# Mutational analysis of a minibinder against a FeoA-like domain

A site that mixes loop backbone, hydrophobic side chains and charged residues poses a chemical problem: a binder must cover the nonpolar surface while compensating the polar groups from which it displaces water. Such a site was examined on the ferrous iron transporter FeoA-like domain-containing protein from Marispirochaeta, using a helical minibinder of 68 residues.

Target sequence: MRHSDGNTMMTLRTPADLRTGRSCRVSALGKGRSFRARMVSLGIRPGAILTVVGGHGAGPRLLQVGPQRVMIGAEMVRHIFVTEEPYNE

Starting binder: SLQEEYVAQMDRVAAIYAGDGSLPPAFREELRQTKERVRRNPGLSGRQLFELLLRLIEFISEEADKND

Computed backbone of the complex, before any changes:
């Protein structure tokens, strides 16, 4: 049986597109220098793993970033571009 | 197709950046050129296509920095 590595599609999402309990890896940050510096200071940088802990609808999201939880507003969360990681139990 | 799926993602990123306005001319041209590169190169892998998407996002961020 073939391994699935060859032509795997990666879908770029935001944390607002994921269900609570899902993990994702930051692929890129949008906007500009000020926003990126702010996210990096919270540990949200390319390569970082985030877990969606809370939030719904058009509201903010509570994210687990390493040892801490941070609340990210609805407008800001749209500019954190992630790929979904496999399920964690 | 894989190419069409990635072009759709490029368009979605562009829509997020435009918000309620229009895309800056430099970004619109970069988006157009990136889509054309994808169309002209049907042999690009999923990884290569994803890298093009990420480079587009990096371009947008760099252009935003120039306007600060």
């Amino acid at each position: 049986m073939r391994h699935s590595d060859g032509n795997t599609m990666m879908t770029l999402r935001t944390p607002a597109d994921l269900r609570t309990g899902r993990s994702c890896r930051v692929s890129a940050l949008g906007k500009g220098r000020s926003f990126r510096a702010r996210m990096v200071s919270l540990g949200i940088r390319p390569g970082a793993i985030l877990t969606v802990v809370g939030g719904h609808g058009a509201g903010p999201r509570l994210l687990q970033v390493g040892p801490q939880r941070v609340m990210i507003g609805a407008e800001m969360v749209r500019h954190i571009f992630v790929t979904e990681e496999p399920y964690n139990e | 197709s894989l190419q069409e799926e990635y072009v759709a993602q490029m368009d979605r990123v562009a829509a997020i950046y435009a918000g309620d306005g229009s895309l800056p001319p430099a970004f619109r041209e970069e988006l157009r050129q990136t889509k054309e590169r994808v169309r002209r190169n049907p042999g690009l892998s999923g990884r290569q296509l994803f890298e093009l998407l990420l480079r587009l996002i990096e371009f947008i961020s760099e252009e935003a920095d120039k306007n600060d």

All structures and effects on binding were computed from a model's assessment of the interface, and none was measured. Each variant was made from the best design then available, termed the parent. Residues of the target are identified as such, and all others belong to the binder.

## Ile57Val/Glu58Arg

In helix 3, Ile57 rested against target Ala28 and Phe81, while Glu58 had no stable partner. For this variant, predicted affinity held roughly steady, and the parent was retained. Valine kept the same contacts, suggesting that the extra methyl group of isoleucine was dispensable. Arg58 stayed unengaged, and Asp68 reached target Arg33.

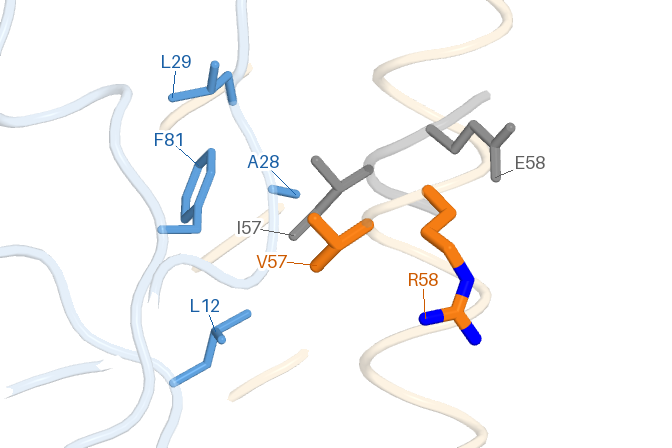
Ile57Val/Glu58Arg near target Leu12, Ala28, Leu29 and Phe81, with old side chains in gray, new ones in orange and target residues in blue. In every panel, a dashed line is a polar contact in that particular model; the text follows the consensus of the predictions, so the two can differ.

## Arg12Trp/Leu54Phe

Arg12, in helix 1, hydrogen-bonded to the backbone of target Leu12, and Leu54, in helix 3, touched target Leu12 and Ser27. As far as binding went, the pair was predicted to be detrimental. The complex could not be modelled reliably; the aromatic rings may have crowded the surroundings of target Leu12.

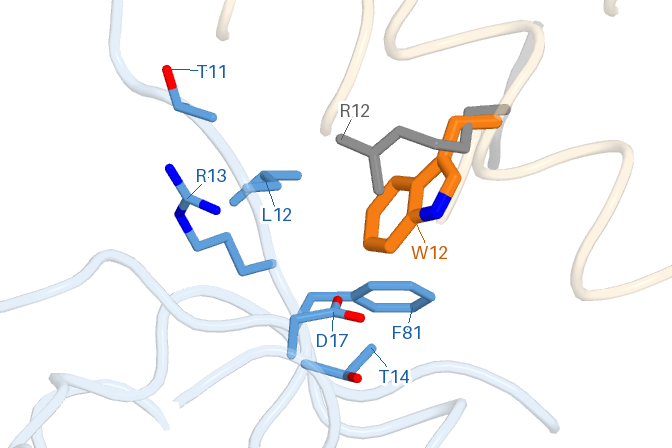
Arg12Trp near target Leu12, Arg13, Asp17 and Phe81.

## Leu49Met/Ile60Tyr

Neither Leu49 nor Ile60, both in helix 3, made lasting contact with the target. Adding these mutations was expected to tighten binding, and the variant became the parent. Neither new side chain engaged the target steadily, so the contacts left the gain unexplained.

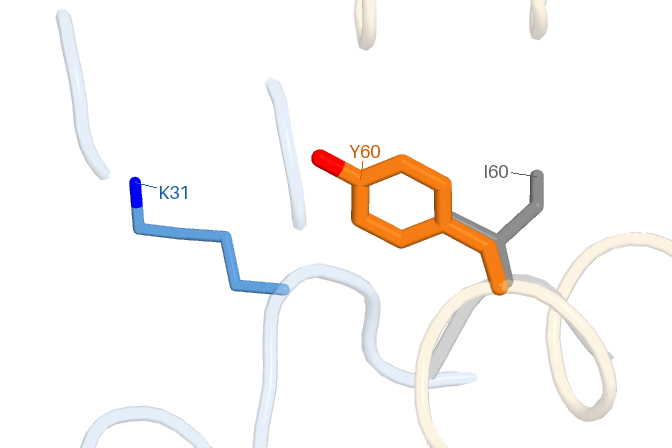
Ile60Tyr beside target Lys31.

## Ile16Thr/Ser61Leu

Ile16, in helix 1, lay against target Phe81 and bonded through its backbone to target Arg78. Ser61, in helix 3, hydrogen-bonded to target Arg36 and the backbone of target Lys31. The computed verdict was a greatly impaired binder. No dependable binding geometry emerged, perhaps because a hydroxyl now faced an aromatic surface while a bulky hydrocarbon occupied a polar site.

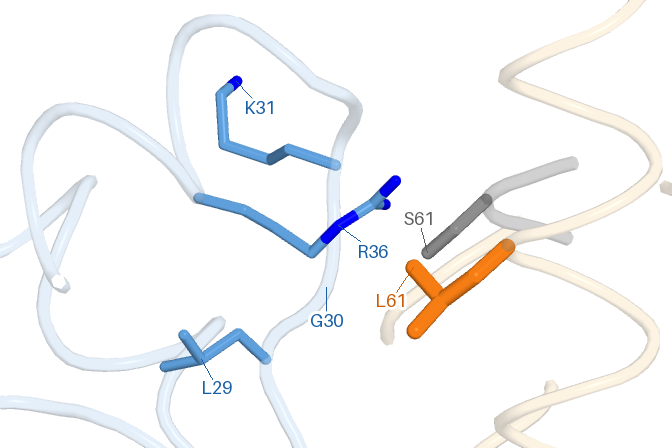
Ser61Leu near target Leu29, Gly30, Lys31 and Arg36.

## Glu5Asn

Glu5, early in helix 1, touched target Met9. Relative to the parent, predicted binding improved, and the mutation was carried forward. Asn5 kept that contact, while Arg12 gained a salt bridge to target Asp17 and Val13 lost its packing against target Phe81. A neutral amide may have suited the neighbouring methionine better, or allowed the helix to settle differently.

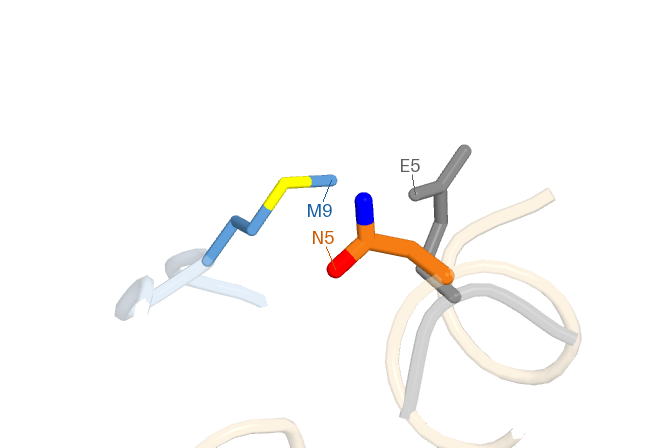
Glu5Asn beside target Met9.

## Asp20Asn/Asp65Met

Asp20 lay in a loop without a stable target partner. Asp65, in helix 3, contacted target Gly32 and Arg33, forming a salt bridge and a backbone hydrogen bond with the latter. The predicted effect of the pair was weaker binding. Asn20 remained free, and Met65 kept only the packing. Arg12 lost its salt bridge, and Ser61 exchanged target Arg36 for the backbone of target Leu29. Methionine may have been a poor match for this basic region, although its effect was not isolated.

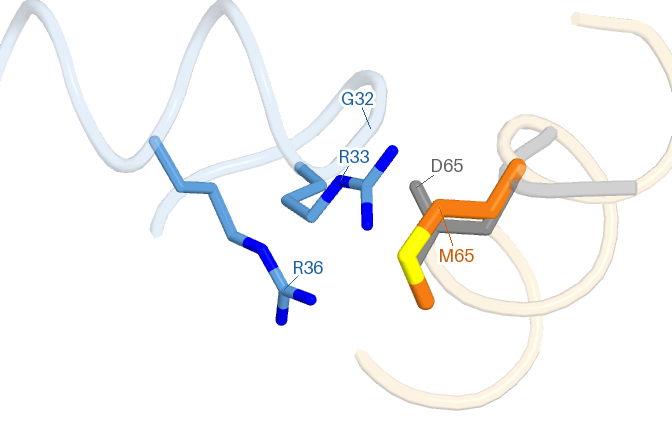
Asp65Met near target Gly32, Arg33 and Arg36.

## Ile16Ala/Ile57Trp

Both isoleucines contacted target Phe81, and Ile57 also met target Ala28. For this variant, predicted affinity declined sharply. The binder could not be placed with confidence. Alanine plausibly left the phenylalanine less covered, while tryptophan may have been too large to lie against the target's strands.

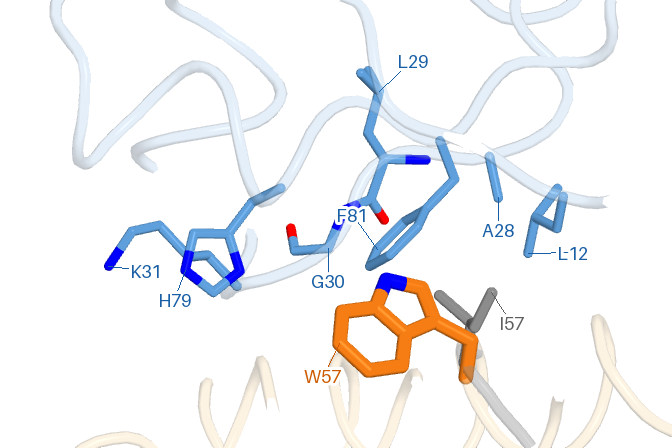
Ile57Trp, laid onto the parent's pose, near target Ala28, Gly30, His79 and Phe81.

## Ala15Glu

Ala15, in helix 1, had no persistent target contact. In terms of modelled binding, glutamate was detrimental. It likewise found no partner, and the contacts offered no explanation for the loss.

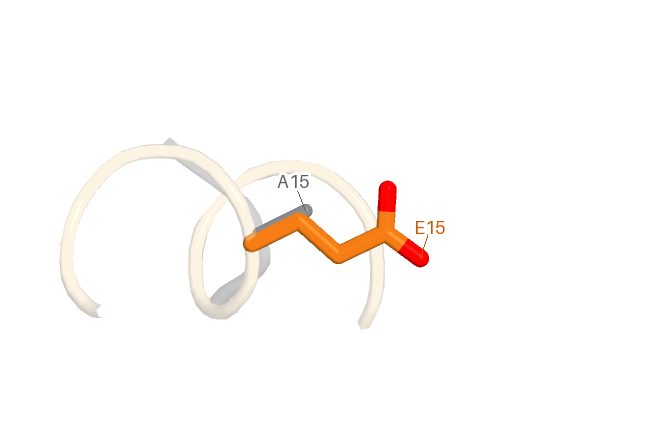
Ala15Glu, with no target residue close enough to be drawn.

## Arg12Asn/Glu58Phe

Arg12 engaged target Asp17 and the backbone of target Leu12, while Glu58 now formed a salt bridge with target Arg36. Introducing these mutations was expected to weaken binding. Asn12 lost contact and Phe58 only grazed target Ser27 and Ala28, although Asp65 took up the pairing with target Arg36. Asparagine was probably too short to reach the target backbone, but either mutation could have contributed.

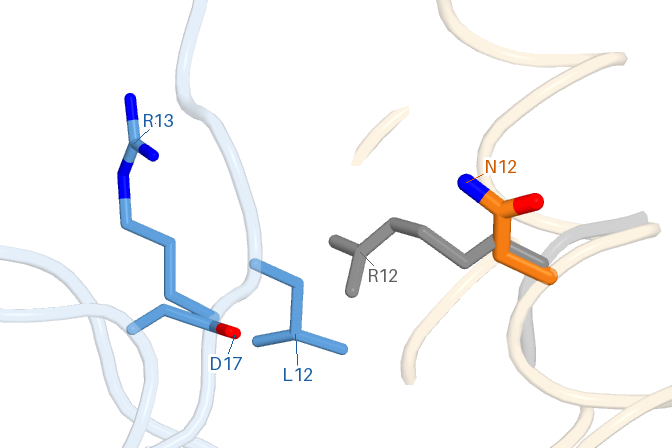
Arg12Asn near target Leu12, Arg13 and Asp17.

## Arg47Met/Asp65Ser

Arg47, in helix 3, brushed target Gly6, and Asp65 held target Gly32 and Arg33. The prediction was of an approximately equivalent binder, and the parent was kept. Met47 made no stable contact, and Ser65 preserved only the bond to the backbone of target Arg33. Ser61 gained a bond to the backbone of target Leu29, while Arg12 lost its salt bridge. A small polar residue thus appeared sufficient at position 65 in this setting.

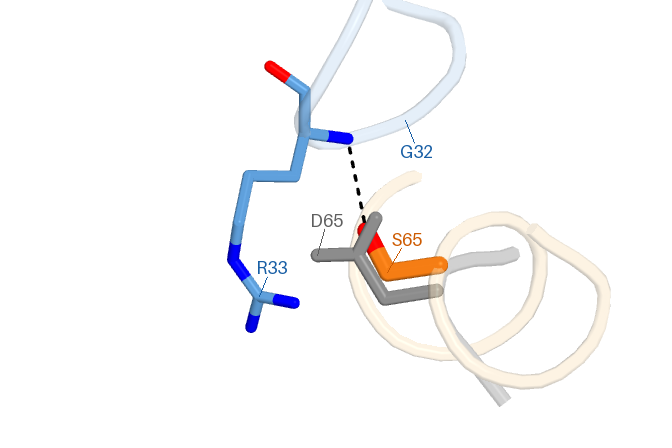
Asp65Ser beside target Gly32 and Arg33.

## Ile57Val/Glu58Arg on a later parent

This pair recurred in a parent where Ile57 still met target Ala28 and Phe81 but Glu58 paired with target Arg36. Relative to that parent, computed binding improved, and both mutations were adopted. Val57 kept its contacts, Arg58 had no stable partner, and Ser61 lost its bonds to target Lys31 and Arg36. Tyr60, however, settled against target Gly30 and Lys31, bonding to the latter's backbone. The smaller valine may have made room for this tyrosine, which was absent when the pair was first tried.

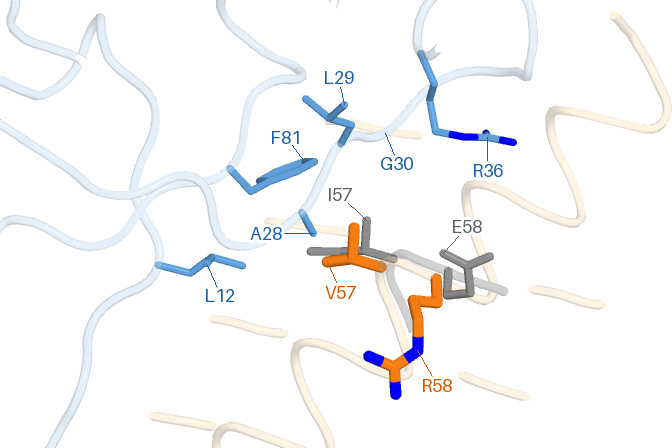
Ile57Val/Glu58Arg near target Ala28, Gly30, Arg36 and Phe81.

## Asp20Asn/Glu51Arg

Neither the loop residue Asp20 nor Glu51, in helix 3, touched the target consistently. The predicted effect of replacing them was stronger binding, and the variant became the parent. The new residues also lacked stable contacts, so no direct interaction accounted for the gain. The binder's reduced negative charge may have acted indirectly.

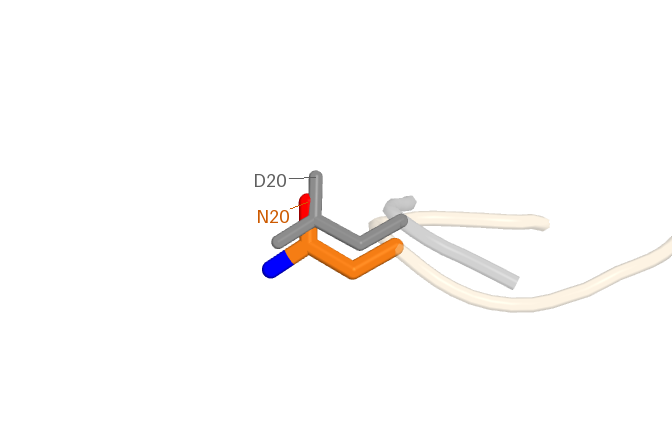
Asp20Asn, with no target residue near enough to be shown.

## Tyr6Val/Val13Ala

In helix 1, Tyr6 lay against target Met9 and bonded to the backbone of target Met10, while Val13 lightly touched target Leu12 and Phe81. For this variant, modelled affinity fell steeply. Neither smaller residue kept contact. Phe50 gained target Thr11, but Leu2 and Asn5 left target Met9, and the Gly46 backbone lost its bond to target Asn7. This suggested a general loosening around the target's N-terminal loop.

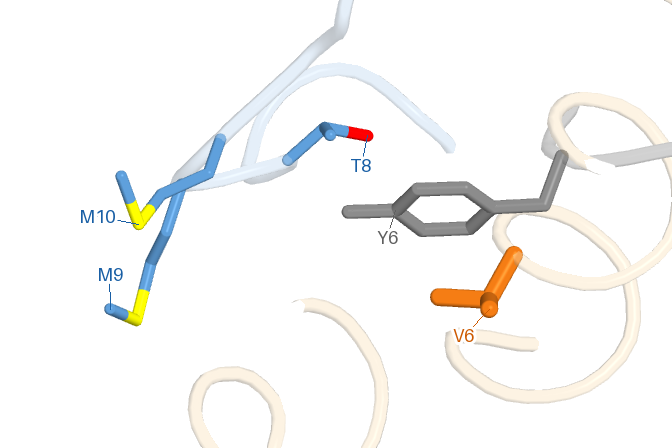
Tyr6Val near target Thr8, Met9 and Met10.

## Leu53Tyr/Leu54Ala

These adjacent leucines of helix 3 both pressed against target Leu12. For binding, their replacement was predicted to be strongly detrimental. Ala54 scarcely reached that residue, whereas Tyr53 bonded to its backbone and contacted target Thr11 and Leu12. Although Phe50, Val57 and Ser61 gained contacts, Gln9 lost its hold on target Met10, Thr11 and Leu12. Tyrosine may have displaced the glutamine, forming a new hydrogen bond at the expense of an existing network.

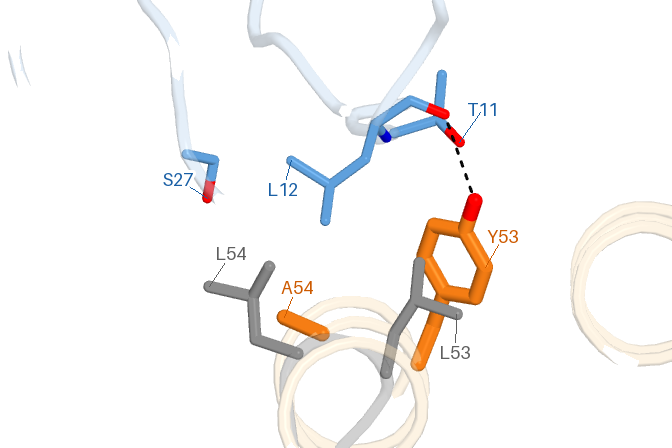
Leu53Tyr/Leu54Ala near target Thr11, Leu12 and Ser27.

## Leu2Gln/Ala64Lys

Leu2, in helix 1, contacted target Met9, and Ala64, in helix 3, sat against target Lys31. Adding these mutations was expected to make binding much weaker. Gln2 still met the methionine, but Lys64 only skimmed target Lys31 and Gly32. Tyr60 lost target Gly30 and its bond to target Lys31, and Gly46 lost target Asn7, despite new contacts from Tyr17 and Ser61. A long cationic side chain facing another lysine may have pushed the loop away, though Leu2Gln could also have contributed.

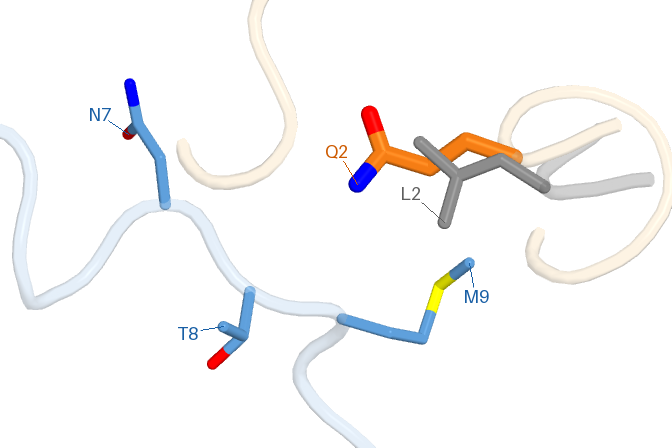
Leu2Gln near target Asn7, Thr8 and Met9.

## Gln9Phe

Gln9, in helix 1, hydrogen-bonded to the backbone of target Met10 and Leu12 and lay against target Thr11. The computed verdict was a severely impaired binder, for which no reliable complex was obtained. A glutamine amide can both donate and accept hydrogen bonds, whereas a phenyl ring would probably have left the target's peptide groups unsatisfied.

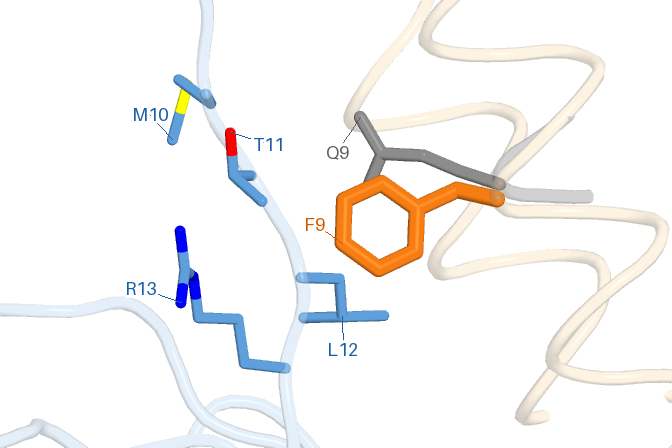
Gln9Phe near target Met10, Thr11, Leu12 and Arg13.

## Phe50Trp/Asp65Glu

Phe50, in helix 3, nestled among target Met10, Leu12 and Thr83. Asp65 formed salt bridges with target Arg33 and Arg36 and bonded to the former's backbone. Relative to the parent, predicted binding deteriorated greatly. Trp50 added target Thr11 to its contacts, and Glu65 kept the salt bridges but not the backbone bond. Leu54 lost target Leu12, and Gly46 lost target Asn7. Both mutations preserved chemical character, which suggested that added size was at fault.

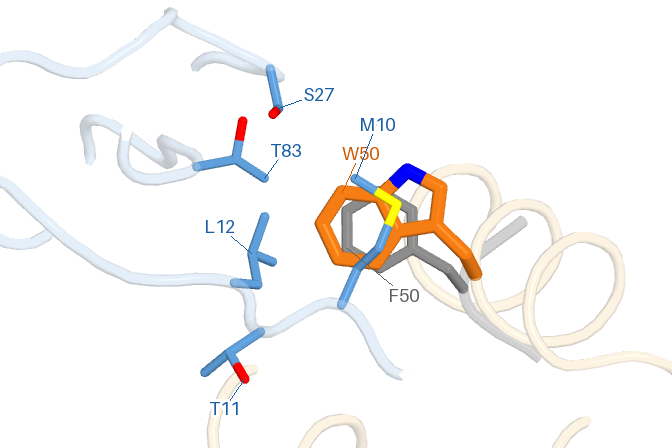
Phe50Trp near target Met10, Thr11, Leu12 and Thr83.

## Tyr60Arg/Asp68Ser

Tyr60 covered target Gly30, Lys31 and Phe81, with hydrogen bonds to target Lys31 and His79. The terminal Asp68 touched target Gly32 and bonded to target Arg33 and Ser34. The predicted effect was much weaker binding. Neither replacement kept contact. Ile16 lost target His79, Ala64 lost target Lys31 and Asp65 lost its salt bridge to target Arg33, and gains elsewhere did not compensate. The shift toward positive charge probably suited this basic surface poorly, as may the loss of the aromatic ring.

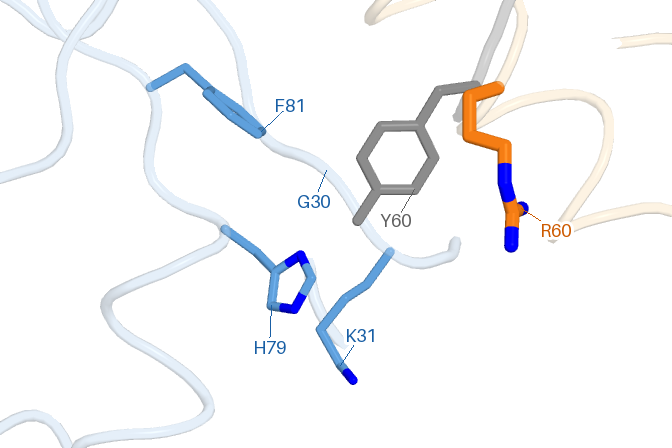
Tyr60Arg near target Gly30, Lys31, His79 and Phe81.

## The resulting design and the preferences of the site

The best design carried Glu5Asn/Asp20Asn/Leu49Met/Glu51Arg/Ile57Val/Glu58Arg/Ile60Tyr. It was predicted to bind far better than the starting binder, through a confidently modelled interface.

Final binder: SLQENYVAQMDRVAAIYAGNGSLPPAFREELRQTKERVRRNPGLSGRQMFRLLLRLVRFYSEEADKND

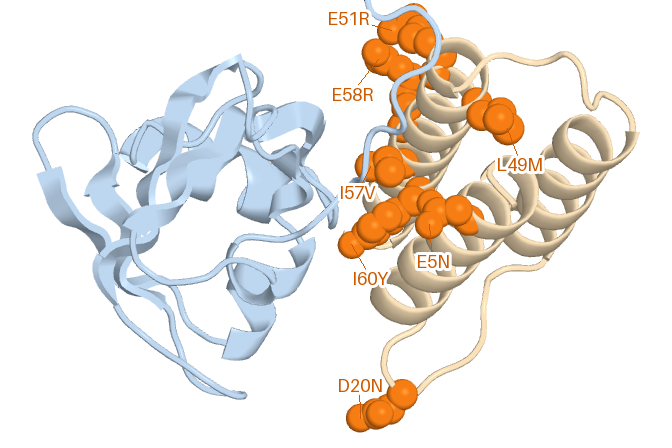
The final complex, with the target in pale blue, the binder in pale orange and side chains that differ from the start as orange spheres.

Along the target's N-terminal loop, the predictions favored side chains able to hydrogen-bond to backbone. The evidence was clearest for Gln9, which was mutated alone, while paired mutations also supported Tyr6 and Arg12. Beside target Met9, asparagine was preferred to glutamate at position 5. Around target Leu12 and Phe81, the predictions favored closely fitted hydrophobic residues: Ile16, Phe50, Leu53, Leu54 and Val57. Variants that enlarged any of the last four fared worse, although each carried a second mutation.

Along target Gly30 to Arg36, the favored arrangement was an aromatic Tyr60, small residues at 61 and 64, a short polar residue at 65 and aspartate at 68. The predictions argued against glutamate at 15 and, less directly, against positive charge at 60 or 64 and bulky hydrocarbon at 61 or 65. Overall, they favored a binder that covered the hydrophobic surface without crowding and kept its hydrogen bonds to the target's loop backbone.